A binder at this site on a HutD-family protein from Bacteroidia had to satisfy three kinds of chemistry at once: the backbone hydrogen-bonding groups of an exposed β-strand, a patch of leucines and isoleucines beside it, and a rim of mixed charges. Nothing was tested in a laboratory, and all structures and binding outcomes were computed.

Target sequence: MNFEISKAADFKTINWSGGTSTQLFIYPPTSDYQRRDFDFRLSTATVEVEESDFTSLPEVSRKIMILDGAIEIIHENRYRKKLRKFDTDSFEGGWKTSSVGKCIDFNLMTRGTASGEILALSIEKNKATTISIDGKADYLILYVFSGEISLTTNQEIHQLQQGNLLVITQFDSLNLKLSGSKDSEVILSEIIL

Starting minibinder: MEEEEEVEIELSNGEKIKFELKIRERDGEEFGGSVIEVEAKDVENLEEKLKERFKKKYKELYPDYEVRFIFIADEKDGYVRVIARIKVIPKSE

The predicted pose of the binder on its target:
């Protein structure tokens, strides 16, 4: 079992015409977003404009979650969906997609045989949340969106601050206990290559 | 393909938990799965029984697949909430 912690200062944020984008994790480590040679990629983005067109990403599957704000996502000739905090939408990057509204979002991009899930955990001050993973997964990744958490595994204890990313690998099953001294919001990503 | 059944689980503390178990071969772009949200005071006993029930059901329905279970239990407003998320993953050889 392996644990890797990245802190907010370790991530690179870029500006685009409608806001910002911050890469949290990319795999393989030698891959690159612009080359599109990754198996999966996690990022956050701030949408600071009311209308936004998504970059076309053929052969990339996407899952997005709203972390703050609200939008309507529009997939041309397919469907529209209203998304509020912690709502998700799964779609193909090659679709013609746009949105209305401002938000902060969390993105999982996968290619090839890679797949994954994202979900939000709201952890109340001085209360515990337990996560039990039973079955095979290649990556379990936690992103602390707000607050701070103490994470206990079978063998280790980690302290995670807002903006930290914890990557857990090399496990068959996993039991996690999360708690915090203040209300906290954590995004869990589970990846299979 | 879609499977549905109404399930009742009785916990050691006497709680009776009812929910509808829906199992889809595809859930959007996912390969199989079910998402349920159940409240109980005895979260540990509920989690044990849900794992047992779902593993049995999924093994019956998908014998050639690895089945991944994600169980999330949290405390909220004097209750403990269990969120079970199940994904069926094709076995790799």
């Amino acid at each position: 079992m392996n644990f890797e912690i990245s802190k907010a200062a370790d991530f690179k944020t870029i500006n685009w015409s409608g806001g910002t984008s911050t890469q949290l994790f990319i795999y393989p480590p030698t891959s690159d977003y612009q080359r599109r040679d990754f198996d999966f990629r996690l990022s956050t983005a701030t949408v600071e404009v009311e209308e936004s067109d998504f970059t076309s990403l053929p052969e990339v599957s996407r899952k997005i979650m709203i972390l703050d704000g609200a939008i309507e996502i529009i997939h041309e000739n397919r469907y529209r969906k209203k998304l509020r905090k912690f709502d998700t939408d799964s779609f193909e990057g090659g679709w013609k997609t746009s949105s209305v509204g401002k938000c902060i979002d969390f993105n999982l991009m996968t290619r090839g045989t890679a797949s994954g899930e994202i979900l939000a955990l709201s952890i109340e001050k001085n209360k515990a949340t337990t996560i039990s993973i039973d079955g095979k997964a290649d990556y379990l990744i936690l992103y602390v969106f707000s607050g701070e958490i103490s994470l206990t595994t079978n063998q280790e204890i980690h302290q995670l601050q807002q903006g930290n990313l914890l990557v857990i690998t090399q496990f068959d099953s996993l039991n996690l206990k999360l708690s915090g001294s203040k209300d906290s919001e954590v995004i869990l990503s589970e990846i299979i290559l | 393909m879609e499977e549905e059944e109404e399930v009742e689980i009785e916990l050691s503390n006497g709680e009776k938990i009812k929910f509808e178990l829906k199992i889809r071969e595809r859930d959007g772009e996912e390969f199989g799965g079910s998402v349920i949200e159940v409240e109980a005071k005895d979260v540990e006993n509920l989690e044990e029984k849900l794992k047992e029930r779902f593993k049995k059901k999924y093994k019956e329905l998908y014998p050639d697949y690895e089945v991944r279970f994600i169980f999330i239990a949290d405390e909220k407003d004097g209750y403990v909430r269990v969120i079970a998320r199940i994904k069926v993953i094709p076995k790799s050889e």

The binder had 93 residues, and every residue numbered above 100 here belongs to the target. In the starting model, binder strand 4 paired with the target through backbone hydrogen bonds from F69 to D134, F71 to S132, A73 to T130 and E75 to A128. I70 and I72 lay against the hydrophobic patch, while K55, R68, R85 and K87 formed salt bridges at the rim. Each round made changes to the best design so far, called the reference.

## Round 1: K51S, I70H, A73S

The predicted affinity of the K51S, I70H, A73S variant sank far below that of the starting reference. Helix residue K51 had grazed the target's S132, I70 had rested against I133 and E190, and A73 had paired with T130. The variant could not be placed reliably, so its contacts were unknown. A polar histidine may have suited the hydrophobic patch poorly, but the changes could not be separated.

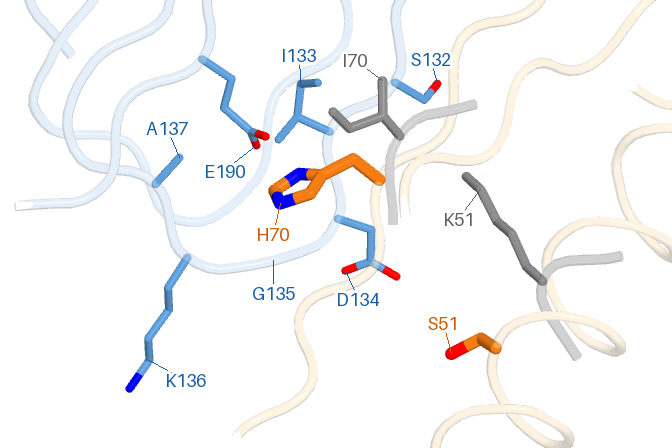
I70H and K51S near the target's S132, I133 and E190, with old side chains gray, new ones orange and target residues blue. Here and below, any dashes link polar atoms that lie close in one sampled model; the text counts only contacts that most of the models share.

## Round 2: F31Y, I70L

F31Y and I70L were evaluated next, and the result was a tighter predicted binder that became the reference. Position 31, on strand 3, had no lasting target contact with either ring. L70 kept isoleucine's contact with the target's I133 but left E190, and the binder's R68 gained a contact with G135. Leucine preserves hydrophobicity while moving the branch away from the backbone, which may have improved the fit, though F31Y could also have contributed.

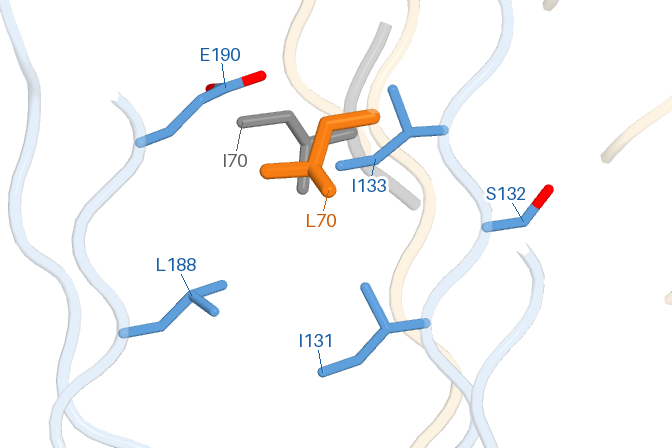
I70L beside the target's I131, I133, L188 and E190.

## Round 3: K51R, R68K, E75D

With K51R, R68K and E75D, the binder was predicted to hold the target far more loosely. Each change preserved charge, yet R51 lost the salt bridge to the target's D134, and K68 traded the E190 bridge and G135 contact for a contact with K136. The shorter D75 kept its backbone pairing but lost the K127 contact and a further hydrogen bond to A128. Reach and geometry apparently mattered as well as charge.

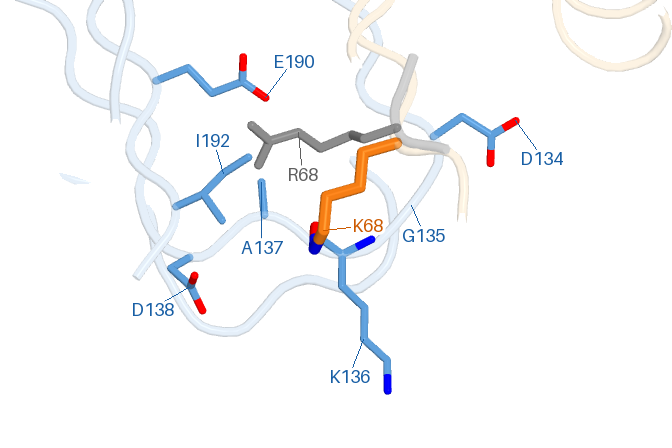
R68K near the target's G135, K136 and E190.

## Round 4: R26F, E47D

The R26F, E47D variant's computed affinity fell below the reference. Position 26, on strand 2, had no persistent target contact before or after. On the helix, E47 had hydrogen-bonded to the target's S132, whereas D47, one methylene shorter, only brushed T130. The binder's K51 took over S132 but lost its D134 salt bridge, and R68 lost its bridge to E190, a rearrangement that may explain the decline.

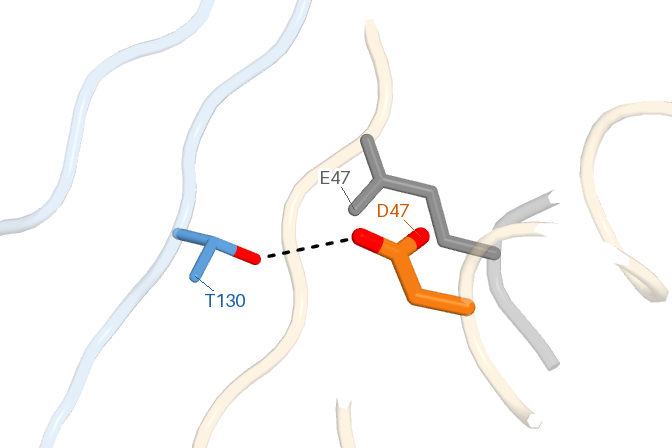
E47D near the target's T130, with the old binder laid onto the new pose.

## Round 5: D27P, D74Q

D27P and D74Q together gave about as tight a predicted binder as the reference, which was retained. Loop position 27 stayed clear of the target. The longer Q74, on strand 4, kept the hydrogen bond to the target's T129, lay against that residue and reached the backbone of S122. Salt bridges from K76 to E124 and D77 to K127 disappeared, perhaps cancelling the benefit.

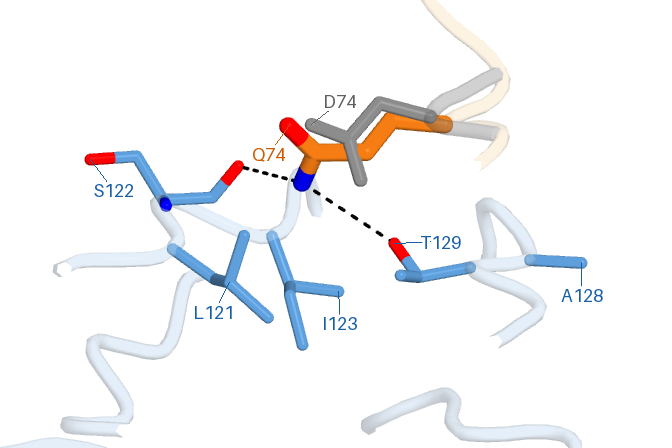
D74Q beside the target's S122 and T129.

## Round 6: R24F, V67I, L70V, E75G

As for R24F, V67I, L70V and E75G, predicted binding was far weaker, and no dependable pose emerged. R24, on strand 2, had been outside the interface, and V67 had only skimmed the target's D134. Valine may have been too short to replace L70 against I133. Glycine, which tends to destabilize strands, also removed the E75 side chain from the contact with K127 and A128.

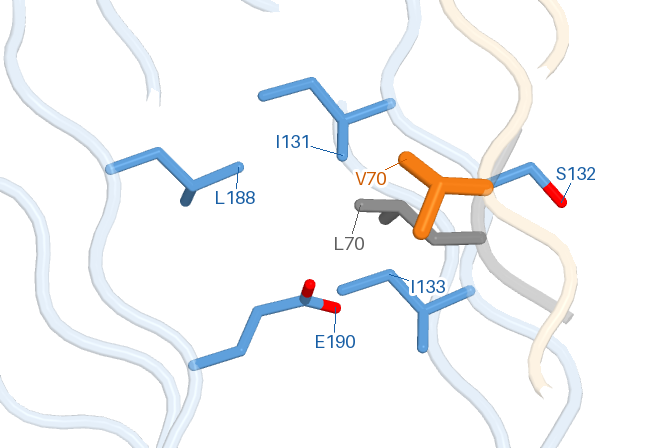
L70V near the target's I131, I133 and L188.

## Round 7: I72F, K76R

The modelled affinity of the I72F, K76R variant dropped far below the reference. I72 had sat against the target's L121, while K76 had formed a salt bridge with E124 and a hydrogen bond to the S122 backbone. The variant's position on the target was uncertain. A rigid ring may have crowded the patch, or arginine may have fitted poorly at the strand's end.

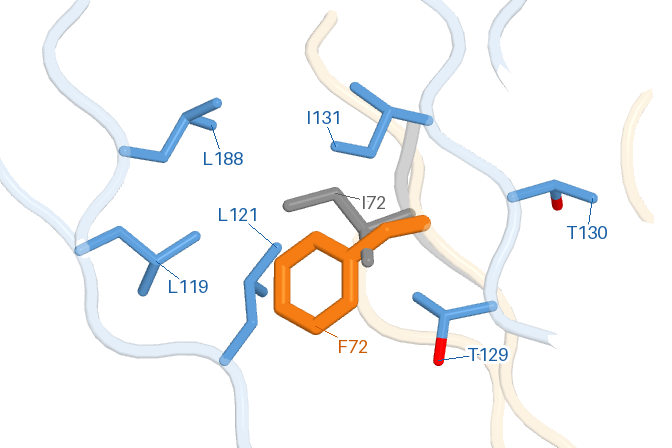
I72F among the target's L119, L121 and I131.

## Round 8: Y31D, E47A, F71S

This round tested Y31D, E47A and F71S, which made a far looser predicted binder. D31 brought a negative charge close to the target's E117, where tyrosine had made no regular contact, and A47 gave up the hydrogen bond to S132. S71 kept its backbone bond to S132, but losing the ring may have weakened the binder's own fold.

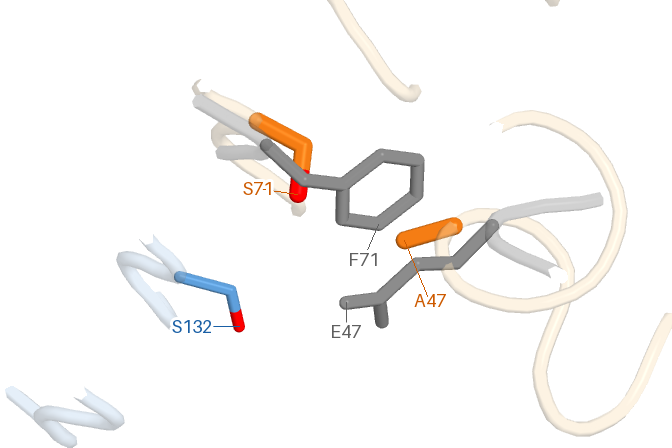
F71S and E47A near the target's S132.

## Round 9: L70F, R85K

Carrying L70F and R85K, the binder was expected to bind much like the reference, and neither change was kept. F70 spread beyond the target's I133 to I131, L188 and E190. On strand 5, K85 lost arginine's salt bridge to E190 and only grazed E117 and L119. The patch seemed to have room for a ring at 70, with any gain possibly offset by the lost bridge.

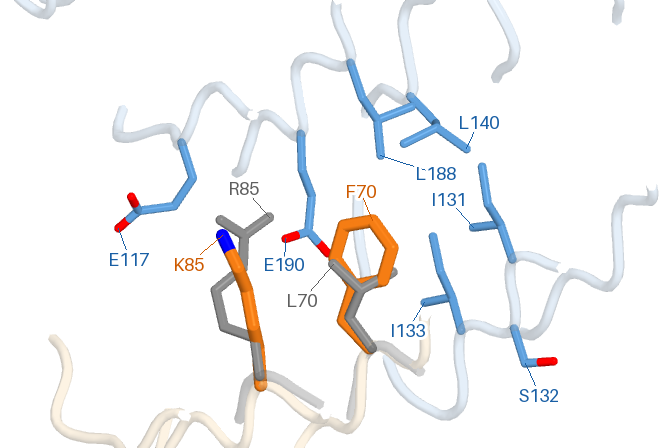
L70F and R85K near the target's E117, I131, I133, L188 and E190.

## Round 10: D77G, R85E

The D77G, R85E variant's predicted affinity lay far below the reference. G77, in a loop, could not keep the salt bridge to the target's K127, and neighbouring K76 lost its bridge to E124. E85 no longer engaged the target, plausibly because the acidic E190 that had attracted arginine now repelled it.

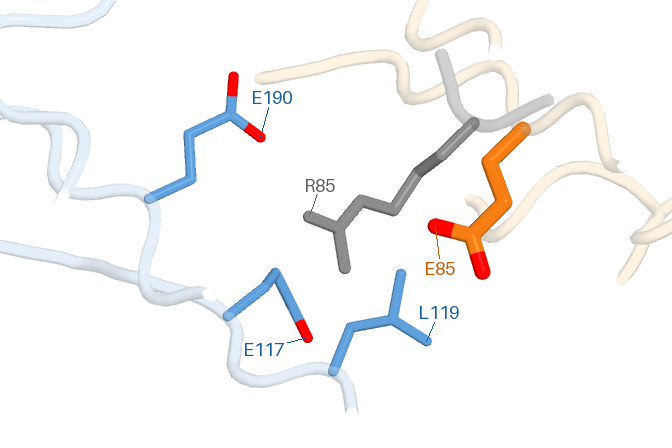
R85E near the target's E117, L119 and E190.

## Round 11: R24K, E47P, K55L, F69E

R24K, E47P, K55L and F69E yielded a far looser predicted binder with no trustworthy placement. R24 had not engaged the target, but E47 had bonded to S132, and both K55 and the F69 backbone had held D134. Proline can disrupt a helix, leucine cannot form a salt bridge, and glutamate at 69 would add negative charge near D134. Any of these could have contributed.

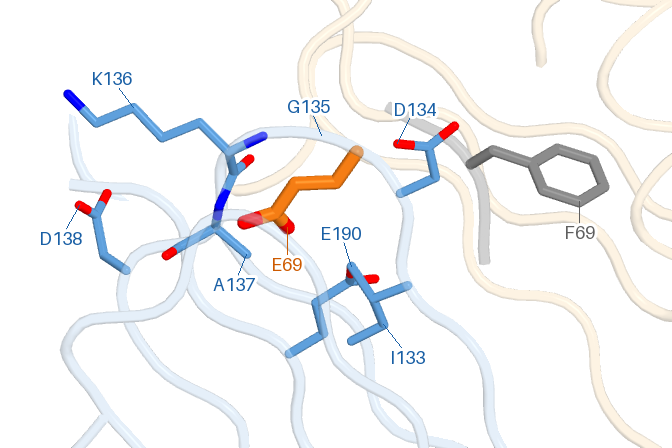
F69E near the target's I133, D134 and G135, with the variant laid onto the earlier design's pose.

## Round 12: Y31L, I72E, K87H

With Y31L, I72E and K87H, computed binding was far weaker and the pose was unresolved. Y31 had offered no stable contact, I72 had covered the target's L121, and K87, on strand 5, had paired with E117. Burying a carboxylate against leucine is costly, and a mostly neutral histidine replaces lysine poorly in a salt bridge, so both were plausible causes.

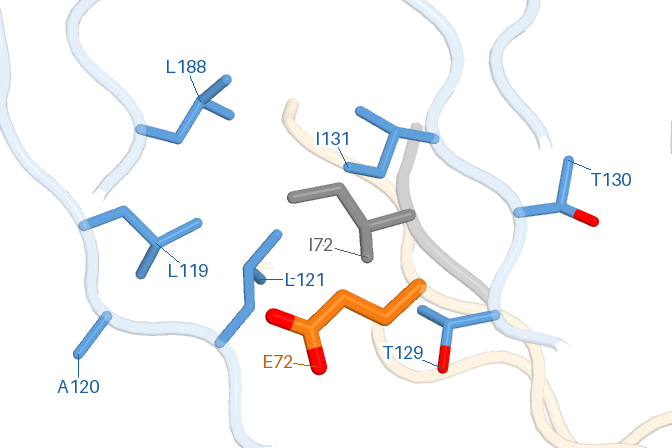
I72E among the target's L119, L121 and I131.

## Round 13: R24Q, F69Y, F71L, D77Y

The R24Q, F69Y, F71L, D77Y variant's expected affinity sank far below the reference. Position 24 remained outside the interface. Y69 and L71 kept their backbone bonds and added contact with the target's D134 and S132, respectively. Y77 lost the salt bridge to K127, and R68 left G135. These modest shifts did not explain so large a drop.

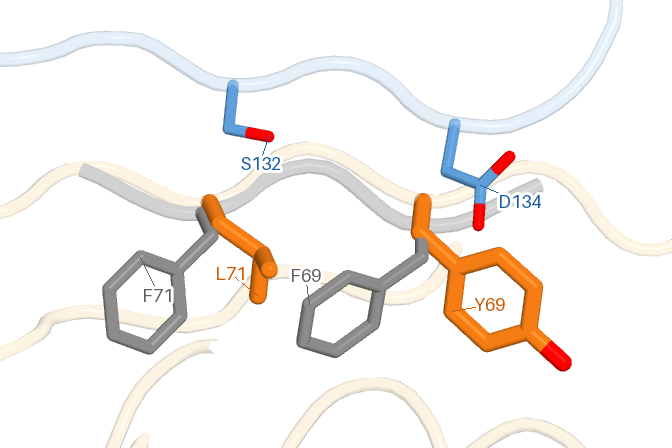
F69Y and F71L beside the target's D134 and S132.

## Round 14: D27P, G33L, R68V, D74Q

The changes under evaluation were D27P, G33L, R68V and D74Q, and they produced a tighter predicted binder, the new reference. P27 and strand 3's L33 stayed off the target, while Q74 again reached T129 and S122. V68 surrendered the salt bridge to the target's E190 and only lightly touched that residue and the stretch from I133 to K136. D77 also lost its bridge to K127.

Because D27P and D74Q had been neutral together in round 5, the gain pointed to G33L, R68V or their interplay with that pair. Leucine and valine both suit β-strands, so they may have steadied the binder's sheet.

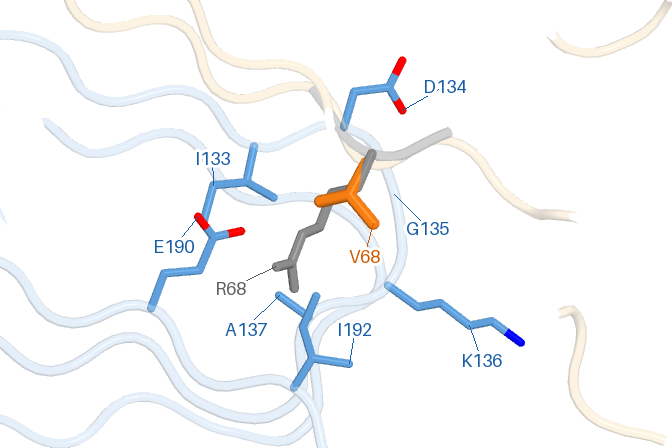
R68V near the target's G135, K136 and E190.

## Round 15: E47K, L50I, Q74N

With E47K, L50I and Q74N, the binder was predicted to grip the target more tightly, and it became the reference. K47 kept the hydrogen bond to the target's S132 despite the charge reversal, suggesting that length and hydrogen bonding mattered more there than sign. Helix position 50 stayed out of contact. N74 kept only the bond to T129, and Y31 settled against E117, while I72 left I131. The contacts did not clearly account for the gain.

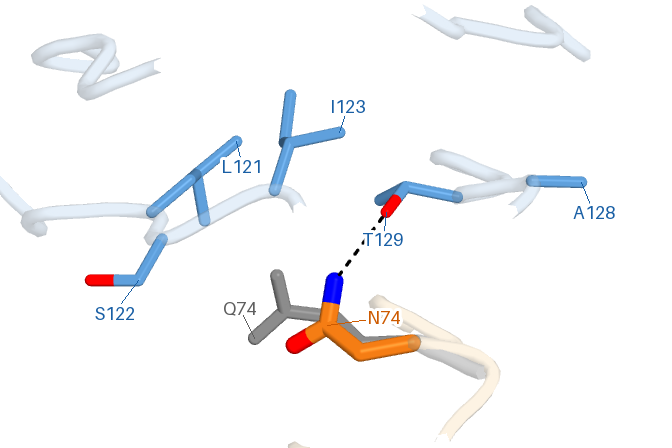
Q74N beside the target's S122 and T129.

## Round 16: L70Q, F71S, E75L, K76H

The predicted affinity of the L70Q, F71S, E75L, K76H variant fell far below the reference, and no reliable complex was obtained. L70 had covered the target's I133 and L188, F71 had paired with S132, E75 had engaged K127 and A128, and K76 had bridged to E124. A polar group on the hydrophobic patch and the loss of both charges probably undermined strand 4, though no single cause was isolated.

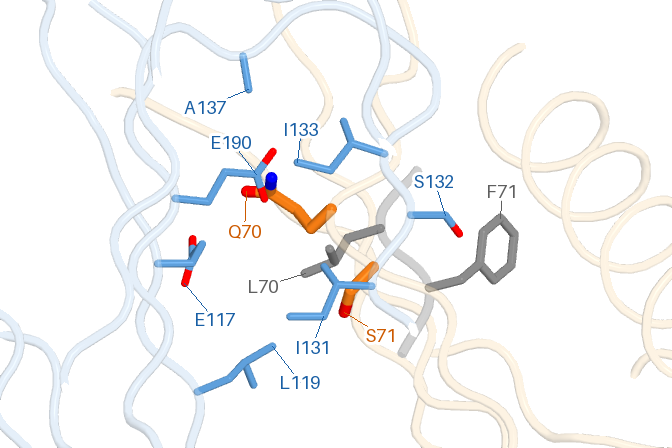
L70Q and F71S near the target's I131, S132 and I133, with the variant laid onto the earlier design's pose.

## What the target wants

The best design came from round 15. It carried D27P, F31Y, G33L, E47K, L50I, R68V, I70L and D74N relative to the start, and was predicted to bind far better, with a confidently modelled interface.

Final sequence: MEEEEEVEIELSNGEKIKFELKIRERPGEEYGLSVIEVEAKDVENLKEKIKERFKKKYKELYPDYEVVFLFIANEKDGYVRVIARIKVIPKSE

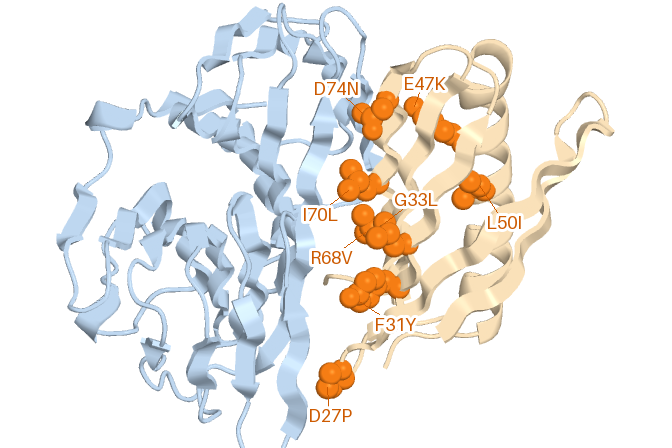
The final complex, with the target pale blue, the binder pale orange and side chains that differ from the start as orange spheres.

The predictions favored an intact strand 4, paired with the target through the backbone of binder residues 69, 71, 73 and 75. They favored hydrophobic side chains facing the patch: leucine, or possibly phenylalanine, at 70 against I133 and L188, isoleucine at 72 against L121, and isoleucine at 89 against I192. Valine sufficed at 68, while a long polar residue at 47 and a hydrogen-bonding one at 74 served the target's S132 and T129.

At the rim, the preferred design matched charges, pairing the binder's K51 and K55 with D134, K76 with E124, D77 with K127, R85 with E190 and K87 with E117. The models argued against polar residues at 70 or 72, acids near the target's E117, D134 or E190, and replacing F69, F71 or E75. Since every round combined changes, these preferences remained inferences.